User: I have a nanobody designed against TATA-box-binding protein from a Euryarchaeota archaeon. How does it sit?

Target: MSDEGLKSENGEMLAEFSLGKAVLLELANERFNDINLDNNINALRIDAKRHECRIILFSNGKGIVLGQKSRKVIELAVSYWKNLLEKEGTLA

Starting nanobody: QVQLVESGGGLVQPGGSLRLSCAASGFTFSGNIMNWYRQVPGQGLEWVTSILPDGVTYYADSVKGRFTVSRDNPKSTVSLQMNSLKPEDTGVYYCMAYDLKYWIRKHWGQGTQVTVSS

Predicted structure:
């Protein structure tokens, strides 16, 4: 597993993911209260309160999860947000 | 041609402080997320902290309140102020940069040793 070196023994971890689809950043920013477009990095900042983490998501569909300790919960958070974004027509 | 060079490691007593620095070159520093990781003896590589281009920071629970990450975009440096050091903080500390424009590409430094021991 290419991310084996990212495991945190003492707490939170940084995890990378890909949605496999492009993201319409401005549209997603308009459609979700928990999403803010960060123009400094051209990425969405998603406050994933349900899964107690923060997601940084880029227009190419790649992203980073911060603030969560459990890989299983991270995977659930990514799946949850992928489904919401797709339902609102913000994935291309 | 991307280069990350860590410095500031050393031997310190428990309760002491160190300030690590990472000098970056060969990429657009101000647009990248900068990160610190550590390799603790007998354990895997551990994420310590991240700082976004706009200065928003994240910390592992084990270091919150003791470590402070900062960046100086004009100088292309990121720093880690480590206070109230504990023996379990011993390890090799690495600076890592993400390339955020199109790809999450990781660039790693060579590391600096931090030893906390009485």

Reply: All structures and binding outcomes here are computed, not measured. Numbering runs sequentially along each chain, not by an antibody scheme.

The nanobody lies across the target's strands and neighbouring loops. In CDR3, Tyr98 rests on target Leu14 and Ile64 and hydrogen-bonds to Glu16, while Leu100 meets target Ile41 and Phe58. Framework Trp47 and CDR2's Tyr58 both reach target Leu66.

User: Do Asp54→Pro, Tyr59→Val and Tyr102→Leu make the nanobody stickier?

Reply: No, it is predicted to be less sticky. Asp54 sat near the like-charged target Asp38, Tyr59 grazed target Glu12, and Tyr102 had no stable partner. Proline might distort CDR2, but the candidate cannot be placed reliably, so the cause is unclear.

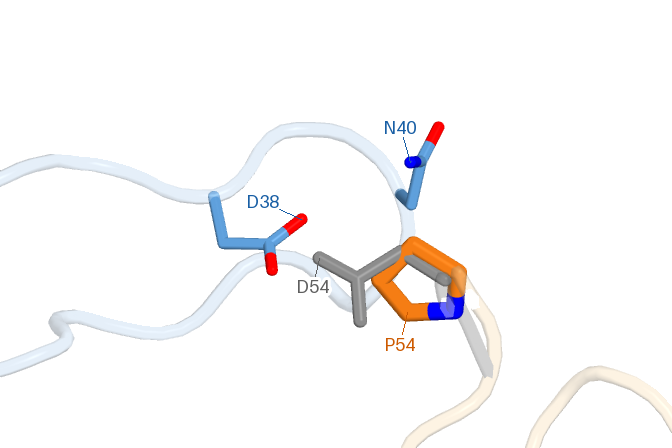
Asp54→Pro overlaid on the earlier pose near target Asp38 and Asn40, with the old side chain gray, the new one orange and target residues blue. Only one of the repeated predictions is pictured each time, with dashes for its possible hydrogen bonds; only those that persist from model to model count as bonds in the text.

User: Should Trp103→Gln bind worse than the best design so far?

Reply: No, it is predicted to bind better. In CDR3, tryptophan leaned on target Lys62, whereas glutamine meets target Asn60. A smaller, polar side chain plausibly suits this polar edge. The mutation is carried forward.

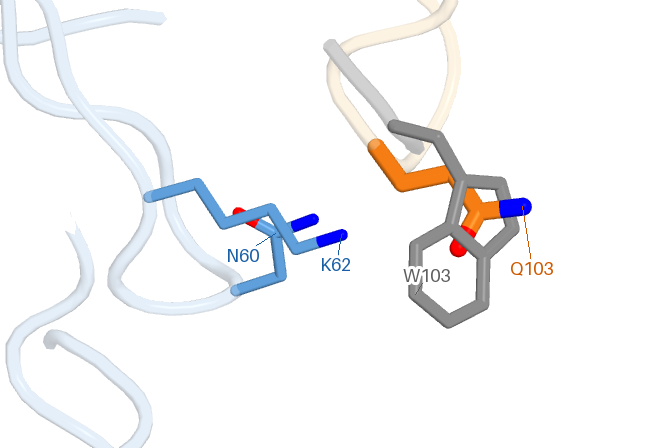
Trp103→Gln with target Asn60 and Lys62.

User: Are Gly31→Phe, Asp54→Gly and Leu100→Ile bad news for binding?

Reply: Yes, the prediction is weaker binding. CDR1's Phe31 finds no lasting partner, and Gly54 gives up a salt bridge to target Arg45. Ile100 still meets target Ile41 and Phe58, but the nanobody shifts. No single mutation can be blamed.

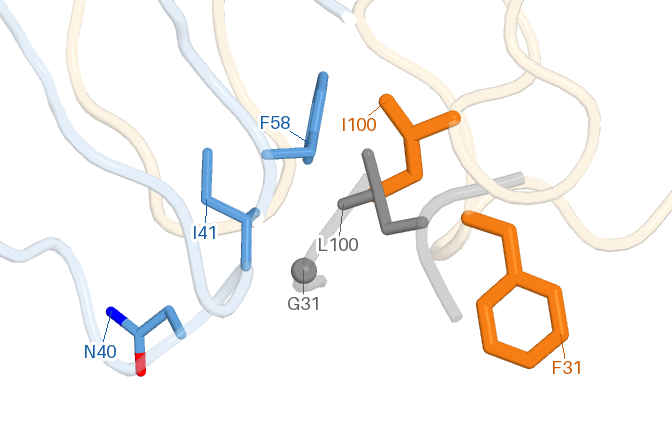
Leu100→Ile and Gly31→Phe with target Asn40, Ile41 and Phe58.

User: Is Val56→Ala worse at binding than the best design so far?

Reply: No, they are predicted to be comparable. Neither side chain at this CDR2 position holds a lasting contact, which probably explains the tolerance. Val56 stays.

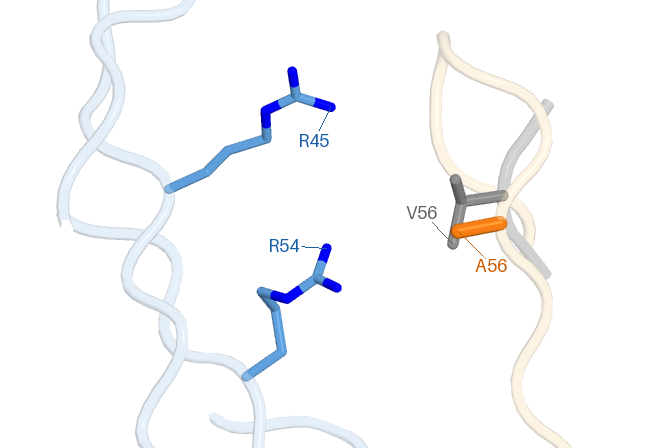
Val56→Ala with target Arg45 and Arg54.

User: Should Gly31→Asn and Asn35→Leu go into affinity maturation?

Reply: They are optional, as predicted binding is about the same. Asn31 rests against target Ile41, which glycine only brushed, while Leu35 loses a faint touch on target Leu14. The nanobody moves, perhaps trading gains for losses, and neither mutation is kept.

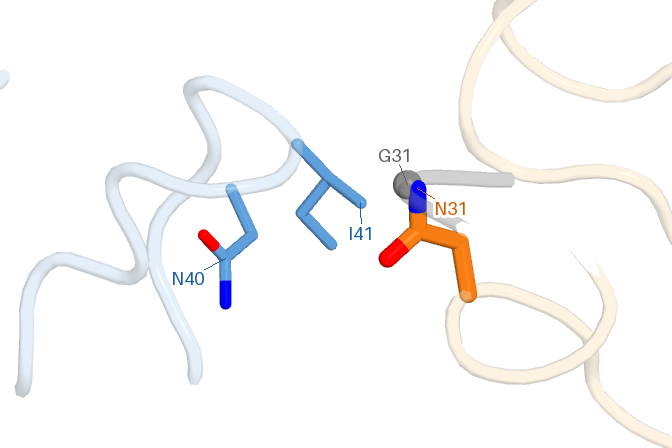
Gly31→Asn with target Asn40 and Ile41.

User: Which way do Gly31→Leu, Lys101→Leu and Ile104→Leu shift affinity?

Reply: Upward, by a large predicted margin. Leu31 settles against target Ile41, and Leu101 brushes it where lysine had no partner. Leu104 keeps target Phe58 and Gly63 but exchanges Lys62 for Ile64. As the nanobody resettles, its Ser50, Leu52 and Tyr58 gain target Leu14, Leu66 and Met13, respectively. Better burial of hydrophobic surface is a likely reason, though the credit cannot be divided. All three are carried forward.

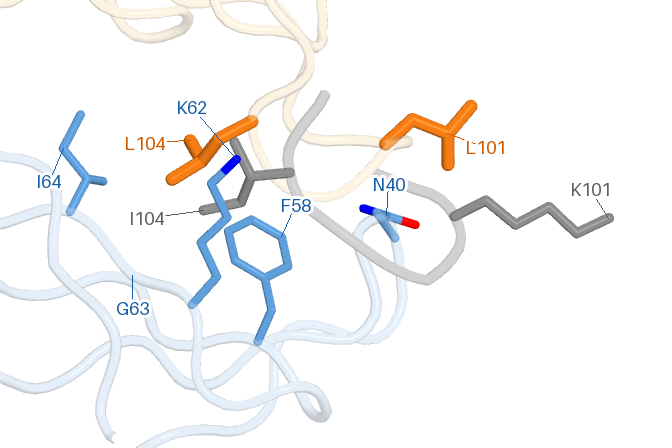
Ile104→Leu and Lys101→Leu with target Asn40, Phe58, Lys62, Gly63 and Ile64.

User: Do Asn32→Gly and Tyr102→Arg make it stickier?

Reply: Yes, stickier in the prediction. Neither position engages the target before or after, so the effect may come through loop shape. Nearby, Leu101 now rests on target Ile41, and Gln103 gains a backbone hydrogen bond with target Lys62. Both mutations join the best design so far.

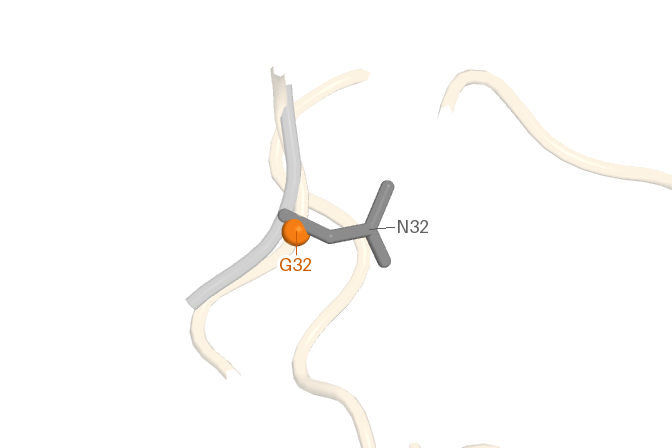
Asn32→Gly, with no target residue close enough to draw.

User: Should Tyr98→Phe with Gln103→Thr bind worse?

Reply: Yes, far worse by prediction. Phenylalanine keeps the ring contacts but lacks the hydroxyl that bonded to target Glu16. The shorter threonine loses target Phe58 and the hydrogen bonds to Asn60 and Lys62. Either loss could matter.

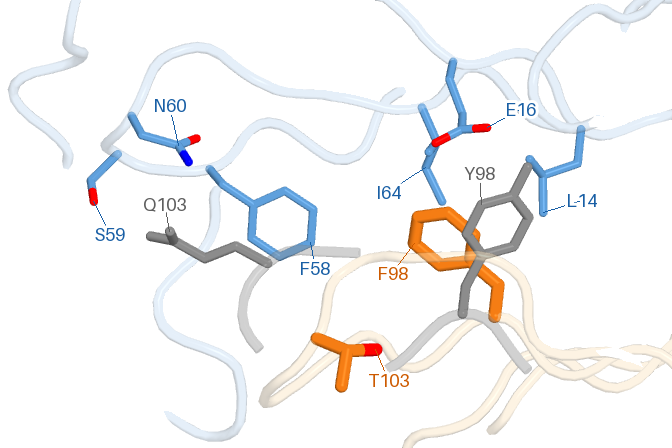
Tyr98→Phe and Gln103→Thr with target Leu14, Glu16, Phe58, Asn60 and Ile64.

User: Are Tyr58→Val and Tyr98→Leu bad news?

Reply: Yes, predicted binding falls steeply. Tyr58 covered target Met13, Leu14 and Gly67, and Tyr98 covered target Leu14, Glu16 and Ile64. No trustworthy binding arrangement emerges, perhaps because smaller aliphatic groups cannot stand in for two broad rings.

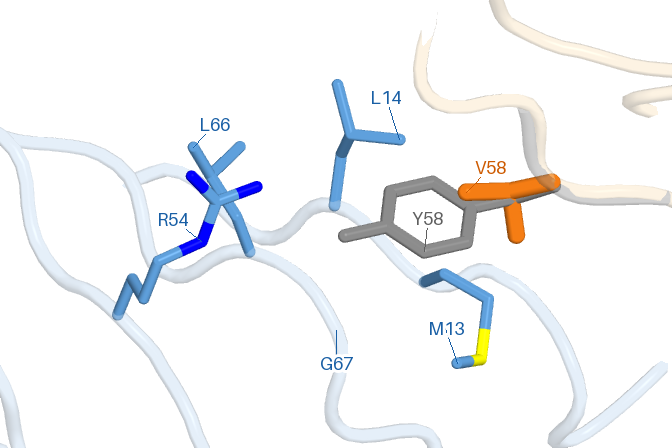
Tyr58→Val overlaid on the earlier pose, with target Met13, Leu14, Leu66 and Gly67.

User: Is the candidate with Ile33→Leu, Val56→Ala and Gln103→Glu worse at binding?

Reply: Yes, it is predicted to be much worse. Position 33 only skims the target either way, and Ala56 loses a light touch on target Arg54. Glu103 keeps target Phe58 and Asn60 but loses the backbone bond to Lys62, and the nanobody shifts. Val56→Ala looked harmless earlier, so suspicion leans toward the other two.

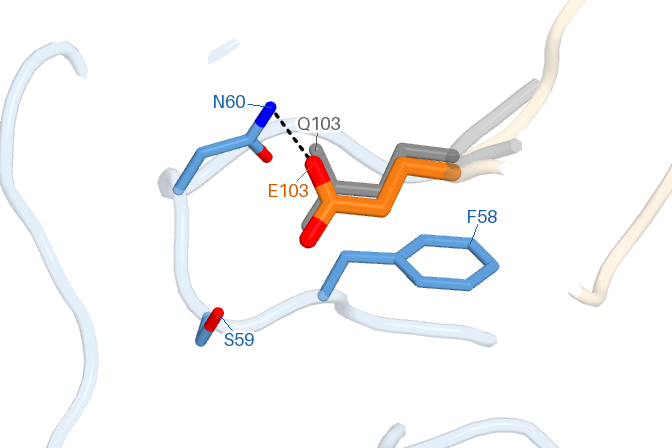
Gln103→Glu with target Phe58, Ser59 and Asn60.

User: Should Leu104→Val go into affinity maturation?

Reply: No, it is predicted to undermine binding severely. Valine still meets target Phe58 and Ile64, but swaps Gly63 for Glu16 and Lys62, and the neighbouring Gln103 loses its backbone bond. Like the earlier isoleucine, valine branches next to the backbone and leans toward target Lys62, suggesting that shape matters beyond hydrophobicity.

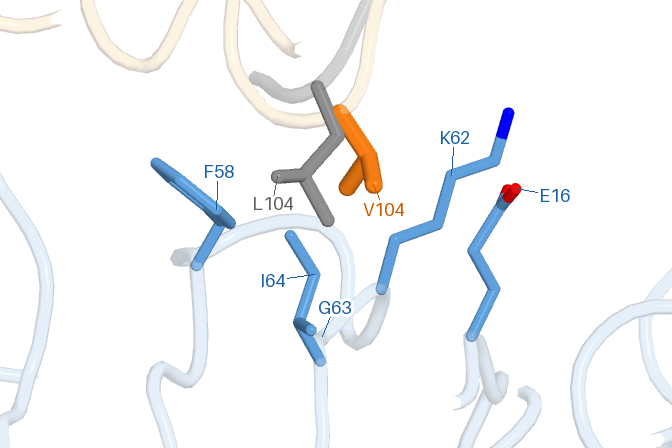
Leu104→Val with target Glu16, Phe58, Lys62, Gly63 and Ile64.

User: Which way do Asn35→Phe and Tyr58→Arg shift affinity?

Reply: Sharply downward, in the prediction. Asn35 only grazed target Leu14, and a ring there may crowd the interface. Arginine puts a charge where tyrosine covered the nonpolar target Met13 and Leu14. Both explanations are tentative, because the candidate has no dependable placement.

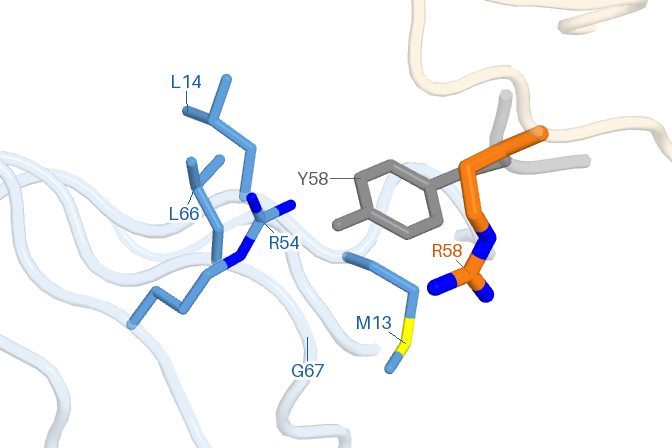
Tyr58→Arg with target Met13, Leu14, Arg54, Leu66 and Gly67.

User: Does Leu100→Trp make it stickier?

Reply: No, it is expected to be far less sticky. Leucine nestled against target Ile41 and Ile56, while tryptophan only skims Ile41 and Phe58. The nanobody moves, and its Ser50, Leu52 and Tyr58 each lose a contact. The ring seems too bulky for this spot.

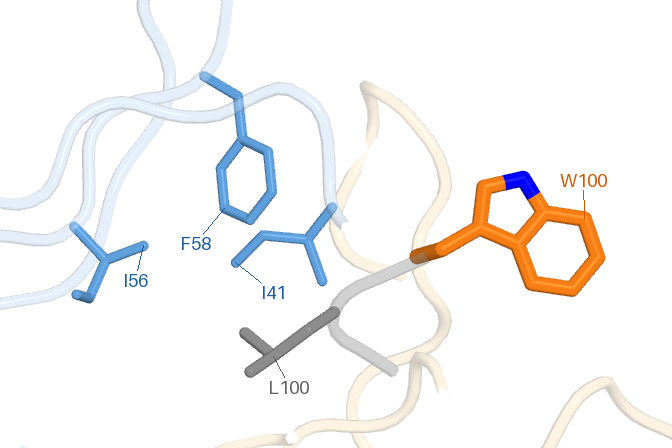
Leu100→Trp with target Ile41, Ile56 and Phe58.

User: Should Leu100→Asn bind worse?

Reply: Yes, much worse by prediction. Asparagine is close to leucine in size but polar, and it leaves both target isoleucines for Phe58. The same CDR2 contacts vanish. Together with the tryptophan result, this suggests the site needs both a greasy surface and the proper size.

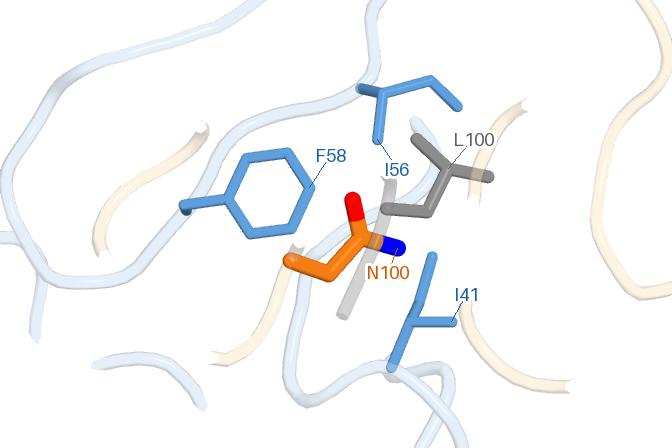
Leu100→Asn with target Ile41, Ile56 and Phe58.

User: Are Ser50→Tyr, Asp54→His and Leu101→Ile bad news?

Reply: Yes, a large loss is predicted. Tyr50 adds target Met13 to serine's contact with Leu14, but His54 forfeits a salt bridge to target Arg54, and Ile101 loosens on target Ile41. The nanobody shifts, possibly to accommodate the new ring, and Tyr98 loses target Ile64.

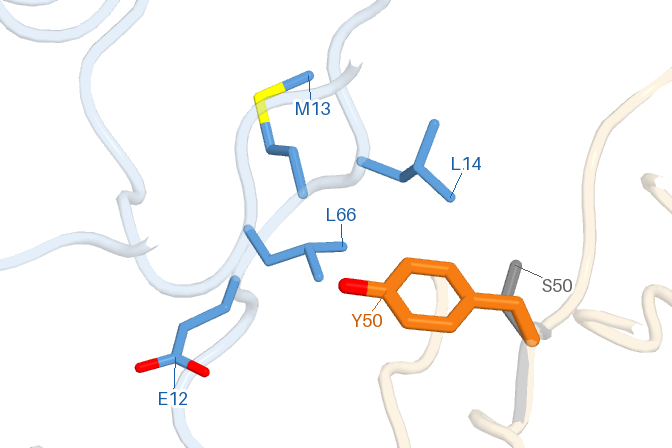
Ser50→Tyr with the old binder overlaid on the new pose, near target Glu12, Met13, Leu14 and Leu66.

User: Is the candidate with Leu52→Asp, Leu100→Trp and Gln103→Trp worse at binding?

Reply: Yes, far worse in the prediction, with no credible placement. Aspartate brings a charge where Leu52 met target Leu66. Each tryptophan has already fared worse than the residue it replaces here, so all three may contribute.

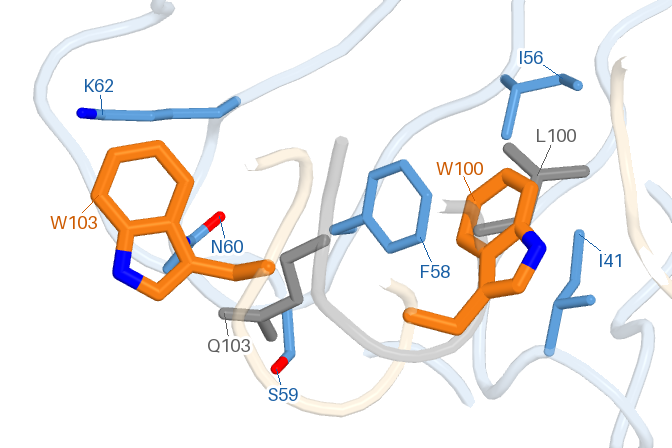
Gln103→Trp and Leu100→Trp with target Ile41, Ile56, Phe58, Asn60 and Lys62.

User: Should Tyr58→Leu and Tyr98→Val go into affinity maturation?

Reply: No, they are predicted to weaken binding greatly. The complex is too uncertain to read new contacts from. Both replacements are hydrophobic, but presumably neither matches a ring's coverage around target Leu14, and valine cannot hydrogen-bond to target Glu16.

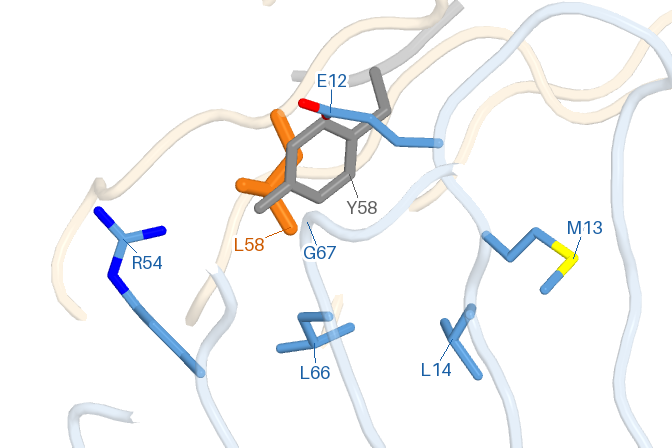
Tyr58→Leu with target Met13, Leu14, Leu66 and Gly67.

User: Which way do Leu52→Ser and Tyr98→Ser shift affinity?

Reply: Far downward, by prediction. Ser52 lets go of target Leu66, and Ser98 retains only a faint touch on target Glu16. A hydroxyl without the ring's reach seems insufficient. The nanobody slides, bringing its Trp47 and Tyr58 toward the target's N-terminal residues.

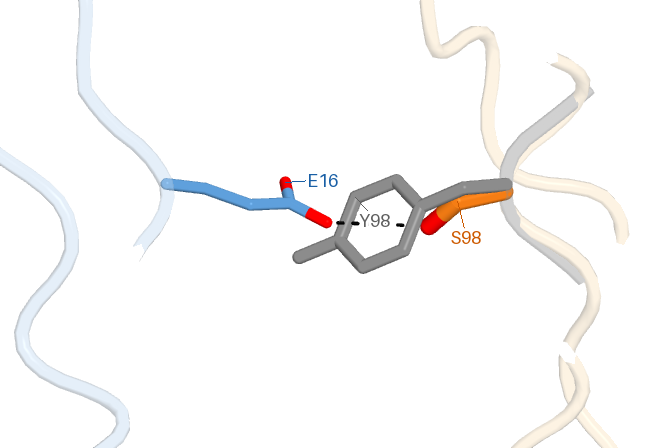
Tyr98→Ser with the old binder overlaid on the new pose, near target Glu16.

User: Do Tyr58→Val, Tyr98→Arg and Leu104→Ser make it stickier?

Reply: No, it is predicted to be much less sticky. Arginine could in principle pair with target Glu16, but these mutations remove three side chains that covered the hydrophobic surface around target Leu14, Phe58 and Ile64. No reliable complex emerges to show what replaces those contacts.

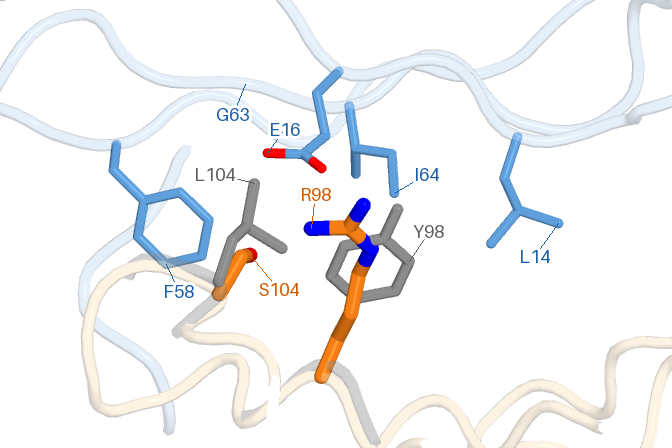
Tyr98→Arg and Leu104→Ser overlaid on the earlier pose, with target Leu14, Glu16, Phe58, Gly63 and Ile64.

User: Which design is best overall, and what does this target want?

Reply: The best combines Gly31→Leu, Asn32→Gly, Lys101→Leu, Tyr102→Arg, Trp103→Gln and Ile104→Leu. It is predicted to bind far better than the start, with a confidently modelled interface.

Final nanobody: QVQLVESGGGLVQPGGSLRLSCAASGFTFSLGIMNWYRQVPGQGLEWVTSILPDGVTYYADSVKGRFTVSRDNPKSTVSLQMNSLKPEDTGVYYCMAYDLLRQLRKHWGQGTQVTVSS

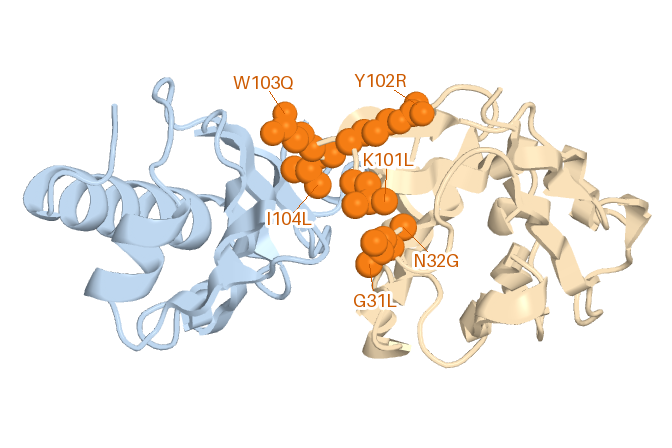
The final complex, with the target pale blue, the nanobody pale orange and side chains that differ from the start as orange spheres.

The predictions favor closely fitted hydrophobic side chains over the target's strands. Single mutations support leucine at nanobody position 100, against target Ile41 and Ile56, and at 104, against target Phe58, Gly63 and Ile64. Leucines at 31 and 101 also cover target Ile41, and Leu52 covers target Leu66, though none is tested alone.

They also favor tyrosine at nanobody positions 58 and 98, around target Leu14. Every candidate replacing either is predicted to bind far worse, although each carries more than one mutation. At the polar margins, glutamine suits position 103, hydrogen-bonding to target Asn60 and Lys62, while the nanobody's Asp54 and Lys106 pair with target Arg54 and Glu16.

The predictions argue against bulky or polar side chains at 100, valine at 104, tryptophan at 103, and giving up either of those tyrosines.